# Side-chain chemistry at a minibinder interface with maleate isomerase

A protein surface that mixes exposed aliphatic side chains with acids and bases poses an awkward problem: a partner that covers the greasy atoms also risks stripping water from the charges beside them. This site on maleate isomerase from Pseudomonadota was such a surface, assembled from helices, loops and a short stretch of strand. The partner was a 66-residue minibinder. All structures and binding outcomes here were computed, and none was measured in an assay.

Target sequence: MSRRIPNYGTRARIGVLLPSGNMAAEPELLAMMPYGVACCTTRLPLAGSSKDELLGMTVQVEVAGQLLKDVRPDLLVFHCTAVSTWDSQTDVQLSERVQAATGIRTTTTATALIQALQRFEAKKIVLLTPYIDEINDREVQFLRHHGKDVLVCKGLGLRGPHEMFAVDPRAWVELALQSRHPDAEAYLISCTAIRTLEVIEQLEQKLQRPVLTSNQTMAWHALRLAGIREAVAGAGQLLLNSAT

Starting binder sequence: MDNFVQYWLKGTFKENGSTYLYPFFGPLDEETKASIRRQIELFKDEVTDFILYRNEDKSEIPLEEI

Backbone model:
Amino acid sequence: MSRRIPNYGTRARIGVLLPSGNMAAEPELLAMMPYGVACCTTRLPLAGSSKDELLGMTVQVEVAGQLLKDVRPDLLVFHCTAVSTWDSQTDVQLSERVQAATGIRTTTTATALIQALQRFEAKKIVLLTPYIDEINDREVQFLRHHGKDVLVCKGLGLRGPHEMFAVDPRAWVELALQSRHPDAEAYLISCTAIRTLEVIEQLEQKLQRPVLTSNQTMAWHALRLAGIREAVAGAGQLLLNSAT
Amino acid sequence: MDNFVQYWLKGTFKENGSTYLYPFFGPLDEETKASIRRQIELFKDEVTDFILYRNEDKSEIPLEEI
């Protein structure tokens, strides 16, 4: 009989500001956390992909951060790809607002994505998303601002987190294989609301290139900020290379 | 609007009623029909009430045509 040993945060506690309709990020982050690392979440209103809905998520970030402060986290994470990549400044502005309100080091999904691409020295990338083109175009502009060459961008045209969650993980395998580019240095499957963890290793084997996802890169980034460097199996090269 | 997705296969997981959703990117030729049949076969023990629809206008395509 196996015994479950919960992650109570004895090594680190990560506070996550998460879109209210997101059903994927918490299971995926939990699956990637090593023993002793806990994630605690507070939700921000976000049910769709309109500009008003996306910007509306940012209105209460200070209040949500203050709630998370009650669990004494080692760092806070604003965990939404679409909002944190909104333009070239939103990721920094969100981090600064939450840190100013809480006194706690704060990062974002956008920051994690860029740090992960830099870790692989990946400049030329393929970008795959569940999003409509307006959101895709903003993320492409964000990536280009950070010196990335987006060779291919393909989105599924979905607007809400329930449809995004419903996409079978194997669909991301098919989309990535159809989107191969000979010059690609990494493949980014971007969104916190999609189920991608279980296909990362298969895709890296087939593509022979790093595969990065929003939840995987955030787990990696948050662990490194918390000083935790052990390898985590099952989530691709990014989390295996952390042993060094 | 990006019309990259041509068709959606949608269904309902038998155990909890959650949604299964899978996109197809090509025209409804024999290759795509074979891919649709493969997805249905892979999930038939877990998913029910399969519906195939065209992304452009949301019109349903009868599965007997697949």

In the starting model, the binder lay across the target's Leu156, Leu158, Val167, Ala171 and Leu175, with Asp133, Lys154, Glu163, Asp168, Arg170 and Glu174 around them. Each mutant was made from the best design so far, called the reference, and compared with it.

## The second strand and its hydrophobic seat

Pro23→Val changed a residue in the binder's second strand that rested against the target's Leu156 and Ala171. Predicted affinity fell sharply. The mutant had no reliable binding pose, so there were no new contacts to inspect. Valine is also small and nonpolar, which suggested that the shape of the proline ring, or its restraint on the backbone, mattered more than hydrophobicity alone.

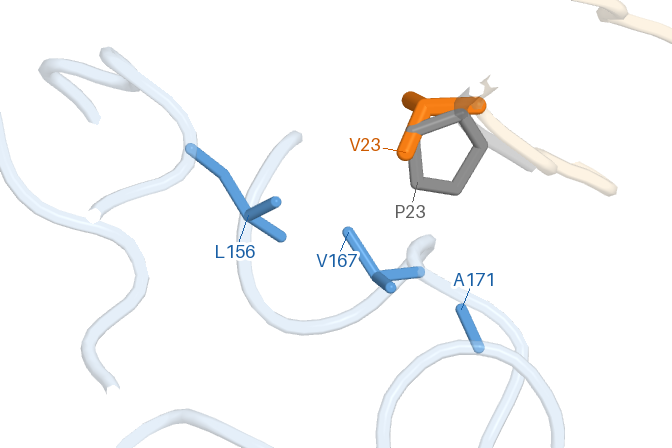
Pro23→Val overlaid on the reference pose, with the old side chain in gray, the new one in orange, and target residues Leu156, Val167 and Ala171 in blue. Dashes in these pictures mark polar contacts in a single prediction; the text follows the consensus of the predictions, so the two can differ.

Leu21→Asp altered the same strand. The binder's leucine lay against the target's Glu163, Ala166 and Val167, while its backbone hydrogen-bonded to the backbones of Ala166 and Asp168. The substitution was predicted to impair binding severely, and no convincing complex emerged. A carboxylate here would probably have had to shed water against nonpolar atoms, close to the like charge of Glu163.

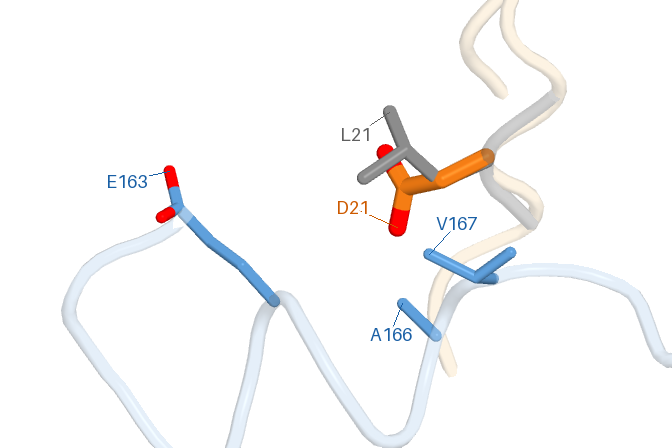
Leu21→Asp superimposed on the reference pose beside the target's Glu163, Ala166 and Val167.

Asp2→Ser and Leu21→Trp came together, replacing that same leucine and a loop aspartate that touched the target's Asp133 and, despite their shared charge, hydrogen-bonded to it through the backbone. The result was a large predicted loss. The binder could not be placed with confidence. An indole may have been too bulky beside the paired backbones, but the effects of the two substitutions could not be separated.

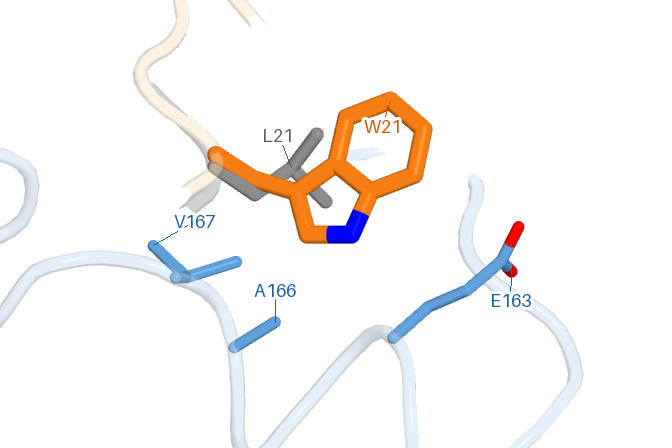
Leu21→Trp laid onto the reference pose, with target residues Glu163, Ala166 and Val167.

Leu21→Val shortened the side chain facing the target's Glu163, Ala166 and Val167 while keeping it aliphatic. Predicted binding was greatly reduced, again without a dependable pose. Valine branches closer to the backbone and reaches less far, so the position seemed to need leucine's shape as well as its nonpolar character.

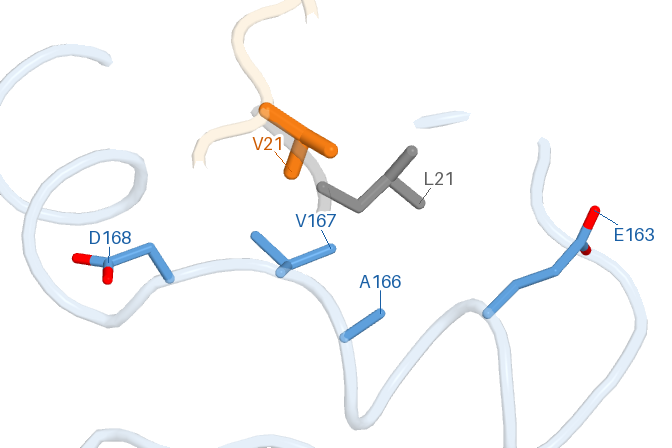
Leu21→Val among target residues Glu163, Ala166, Val167 and Asp168.

## The helix and the flanking loops

Leu42→Ala and Phe43→Tyr were paired in the binder's helix, where Leu42 only grazed the target's Arg170 and Phe43 leaned on Asp168 and Arg170. Predicted binding was essentially unchanged, and the starting design remained the reference. Ala42 made no persistent contact, while Tyr43 lay against Arg170 and hydrogen-bonded to it. Either both changes mattered little, or the new bond offset the contacts given up.

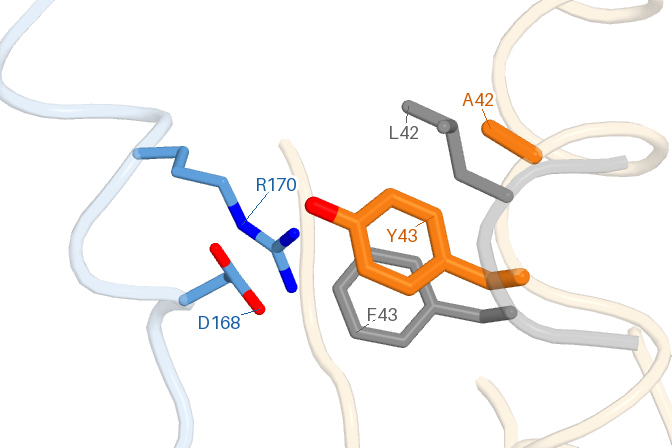
Phe43→Tyr and Leu42→Ala opposite the target's Asp168 and Arg170.

Phe25→His exchanged the ring of a binder loop residue that covered the target's Leu156, Leu175 and Gln178. Predicted affinity dropped steeply, and the mutant had no well-defined position on the target. Imidazole is smaller and much more polar than a phenyl ring, and was probably a poor cover for the leucines.

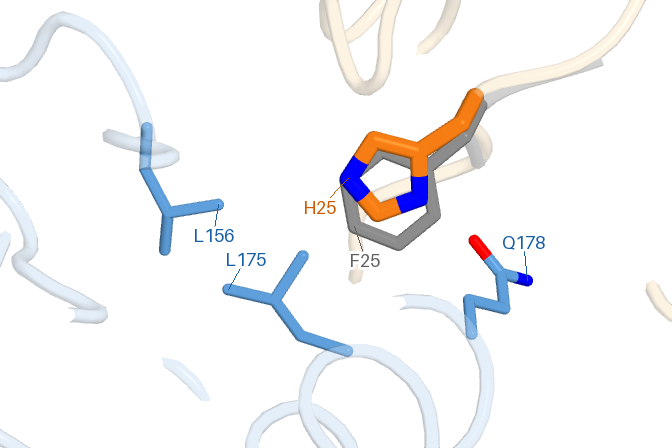
Phe25→His overlaid on the reference pose near target residues Leu156, Leu175 and Gln178.

Val5→Trp enlarged another binder loop residue in contact with the target's Leu156. This brought a heavy predicted loss, with no trustworthy pose. The likeliest reading was that valine filled a confined space, which could not take an indole without displacing the loop.

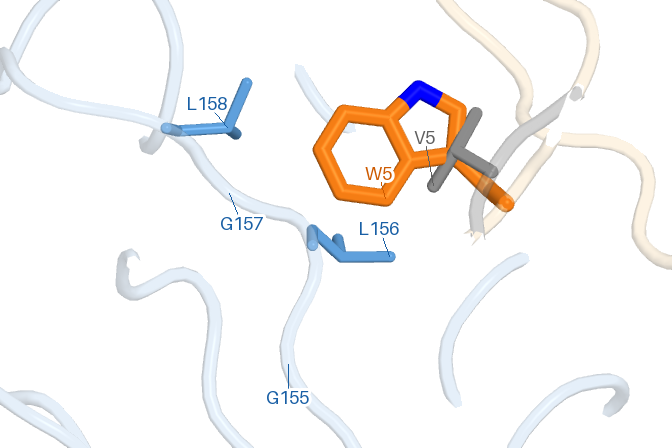
Val5→Trp alongside the target's Gly155, Leu156, Gly157 and Leu158.

Phe43→Arg put a charge on the binder's helix where the ring had met the target's Asp168 and Arg170. Predicted affinity rose, and this mutant became the reference. Arg43 formed a salt bridge with Asp168, although it also sat near the positive charge of Arg170. Elsewhere, the binder's Tyr20 gained a hydrogen bond to Asp168, and its Leu21 lost contact with the target's Val167. In this background, better polar partnering of Asp168 plausibly outweighed the repulsion.

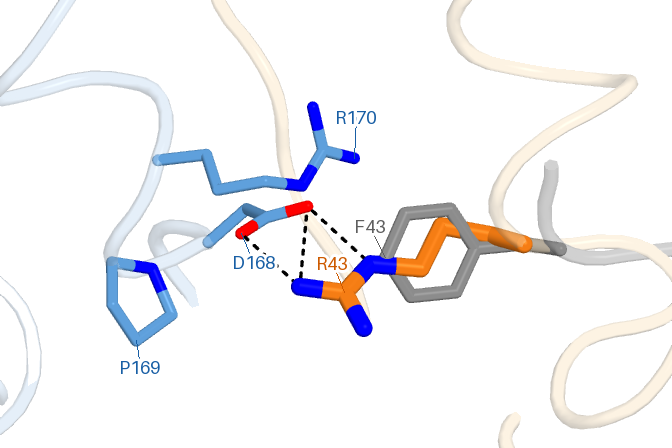
Phe43→Arg with target residues Asp168, Pro169 and Arg170.

Tyr20→Trp and Leu42→Asp were then made together. The binder's Tyr20 had both touched and hydrogen-bonded to the target's Asp168, whereas Leu42 merely brushed Arg170. The pair was predicted to improve binding and was carried forward alongside Arg43. Trp20 kept both kinds of contact with Asp168, and Asp42 formed a salt bridge with Arg170. Trading a marginal contact for an ion pair was an attractive explanation, but the larger ring may also have contributed, and neither change was tested alone.

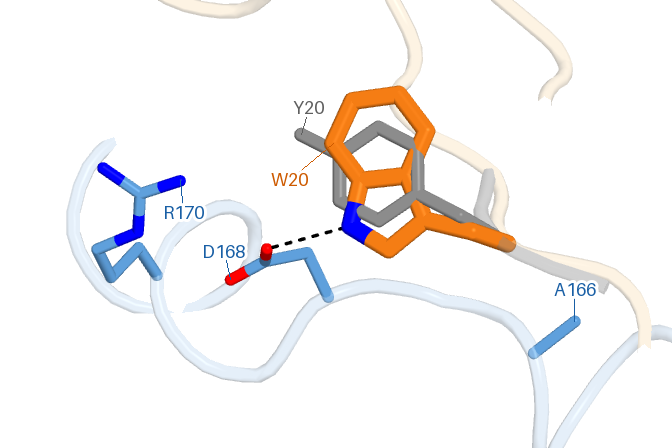
Tyr20→Trp near the target's Ala166, Asp168 and Arg170.

Arg43→Leu removed the binder charge that paired with the target's Asp168 and lay close to Arg170. Predicted binding stayed about level, so the reference kept its arginine. Leu43 made only glancing contact with Arg170. The salt bridge therefore seemed dispensable once Trp20 and Asp42 were present, perhaps because losing it also relieved the repulsion between the arginines.

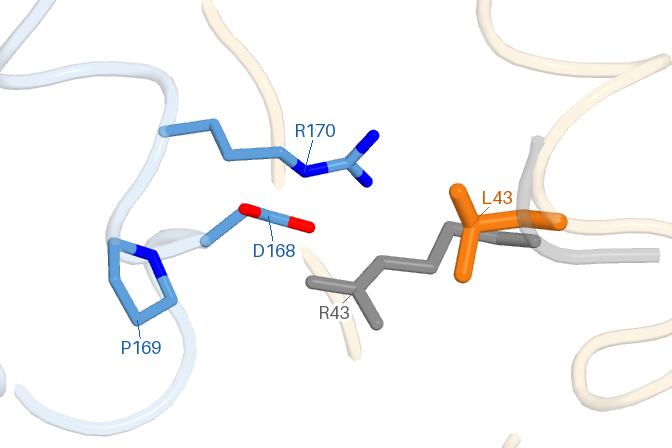
Arg43→Leu beside target residues Asp168, Pro169 and Arg170.

## The middle of the second strand

Tyr22→Lys replaced a binder ring that lay across the target's Asp168, Arg170 and Ala171 and hydrogen-bonded to Glu174. A large predicted loss followed. Lys22 made a salt bridge with Glu174 and still touched Asp168 and Ala171, but it no longer met Arg170, which also lost its hydrogen bond from the binder's Gln39. An ion pair on a flexible chain apparently could not stand in for a broad aromatic face.

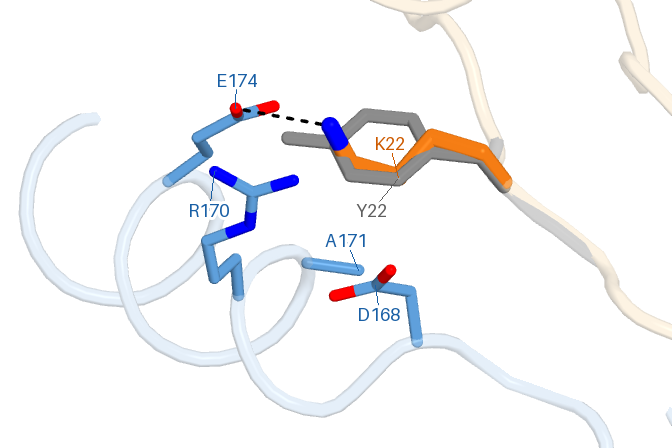
Tyr22→Lys with the target's Asp168, Arg170, Ala171 and Glu174.

Tyr22→Ser kept a hydroxyl but removed the ring that spanned the target's Asp168, Arg170 and Ala171. Predicted binding was reduced. Ser22 had no lasting contact with the target, and the bond from the binder's Gln39 to Arg170 again disappeared. Serine was presumably too short to reach, though the contacts did not explain why it cost less than lysine.

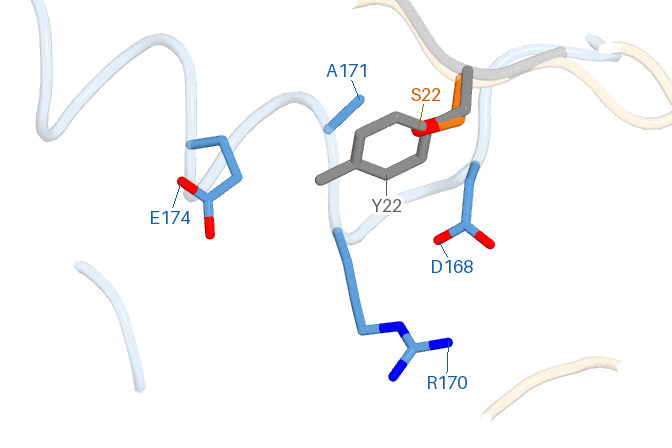
Tyr22→Ser facing target residues Asp168, Arg170, Ala171 and Glu174.

Leu21→Gln placed a neutral amide where the reference's leucine touched the target's Glu163 and Ala166. Predicted affinity fell. Gln21 preserved the backbone pairing with Ala166 and Asp168, contacted Ala166 and Val167, and added a hydrogen bond to the backbone of Glu163, while the binder's Tyr22 lost its bond to the target's Glu174. The added bond probably did not repay the cost of desolvating an amide in a place suited to leucine.

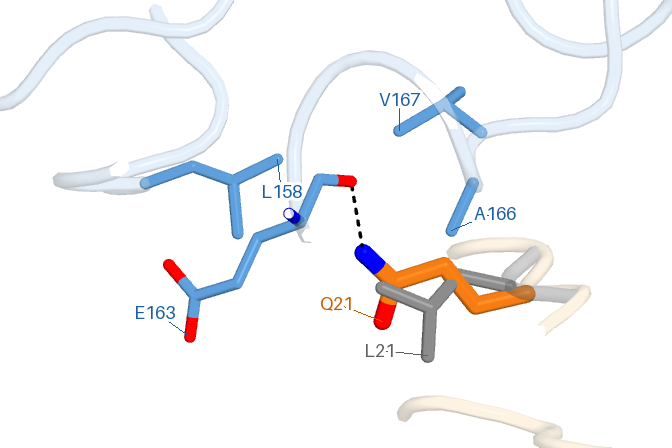
Leu21→Gln among the target's Leu158, Glu163, Ala166 and Val167.

Tyr22→Gln put the same amide in place of the ring that covered the target's Asp168, Arg170 and Ala171 and bonded to Glu174. It was predicted to impair binding greatly. Gln22 retained the hydrogen bond to Glu174 but packed against Ala171 alone. The binder's Phe4 also came away from the target's Leu175, and its Gln39 lost the bond to Arg170. Since the Glu174 bond survived, the missing ring looked like the main cause.

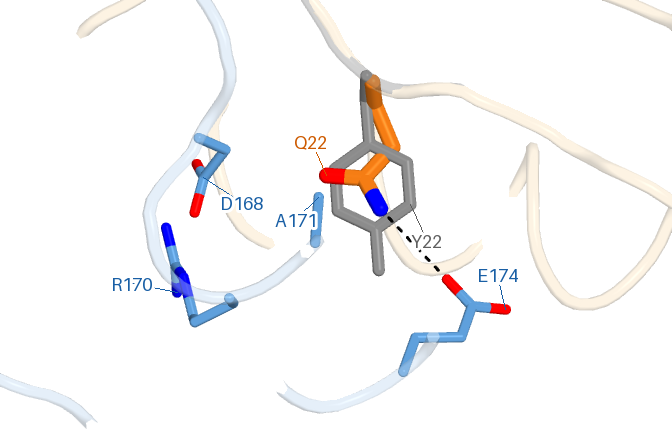
Tyr22→Gln next to target residues Asp168, Arg170, Ala171 and Glu174.

## The amino-terminal loop and the rim of the site

Phe4→Lys changed a binder loop residue that rested on the target's Lys154 and Leu175. Predicted binding was improved, making this mutant the new reference. Lys4 formed a salt bridge with the target's Asp133, and the binder's Met1 picked up a contact with the target's Gln178 as Phe25 lost its own. Charge pairing seemed to suit this spot better than aromatic packing. The hydrogen bonds from the binder's Tyr22 to Glu174 and Gln39 to Arg170 both vanished, suggesting that neither was essential.

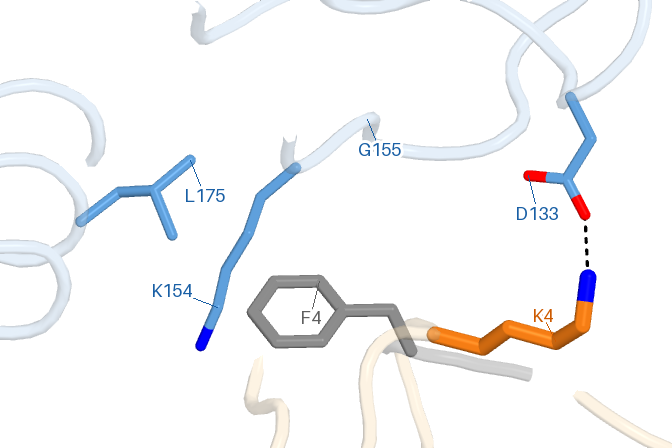
Phe4→Lys with the target's Asp133, Lys154, Gly155 and Leu175.

Met1→Val and Tyr22→Phe were combined on that reference, in which Met1 touched the target's Lys154 and Gln178, and Tyr22 its Asp168 and Ala171. Predicted affinity held roughly steady, and neither substitution was kept. Val1 barely reached Lys154, while Phe22 lay against Asp168, Arg170, Ala171 and Glu174. This fitted the idea that the ring mattered more than its hydroxyl, although opposing effects of the two changes could not be excluded.

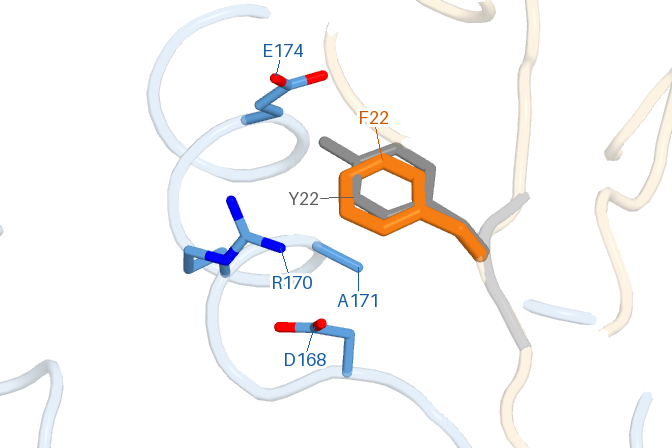
Tyr22→Phe against target residues Asp168, Arg170, Ala171 and Glu174.

## The interface as a whole

The best design carried Phe4→Lys, Tyr20→Trp, Leu42→Asp and Phe43→Arg. Its predicted binding was far better than that of the starting design, and its interface was modelled with confidence.

Final binder sequence: MDNKVQYWLKGTFKENGSTWLYPFFGPLDEETKASIRRQIEDRKDEVTDFILYRNEDKSEIPLEEI

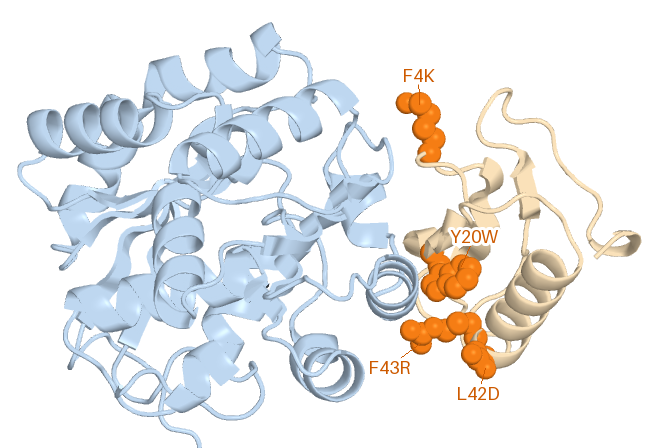
The final complex, with the target in pale blue, the binder in pale orange, and side chains that differ from the start as orange spheres.

The predictions favored a closely fitted nonpolar center. The binder's Val5, Trp8, Pro23 and Phe25 converged on the target's Leu156, although Trp8 was never varied. Position 5 did better with a small aliphatic side chain, 23 with proline and 25 with a nonpolar ring. Along the second strand, the models preferred leucine at 21, where the backbones paired, and an aromatic ring at 22.

At the rim, they favored complementary charge, most clearly in binder Lys4 opposite the target's Asp133. Arg43 opposite the target's Asp168 brought a predicted gain but was later replaceable. Trp20 and Asp42 were supported only as a pair, and Asp42's salt bridge was not among the final model's contacts. By these predictions, the things to avoid were extra bulk at binder position 5, a shorter or polar side chain at 21, valine for the proline at 23, a polar ring at 25, and giving up the ring at 22, even for a salt bridge.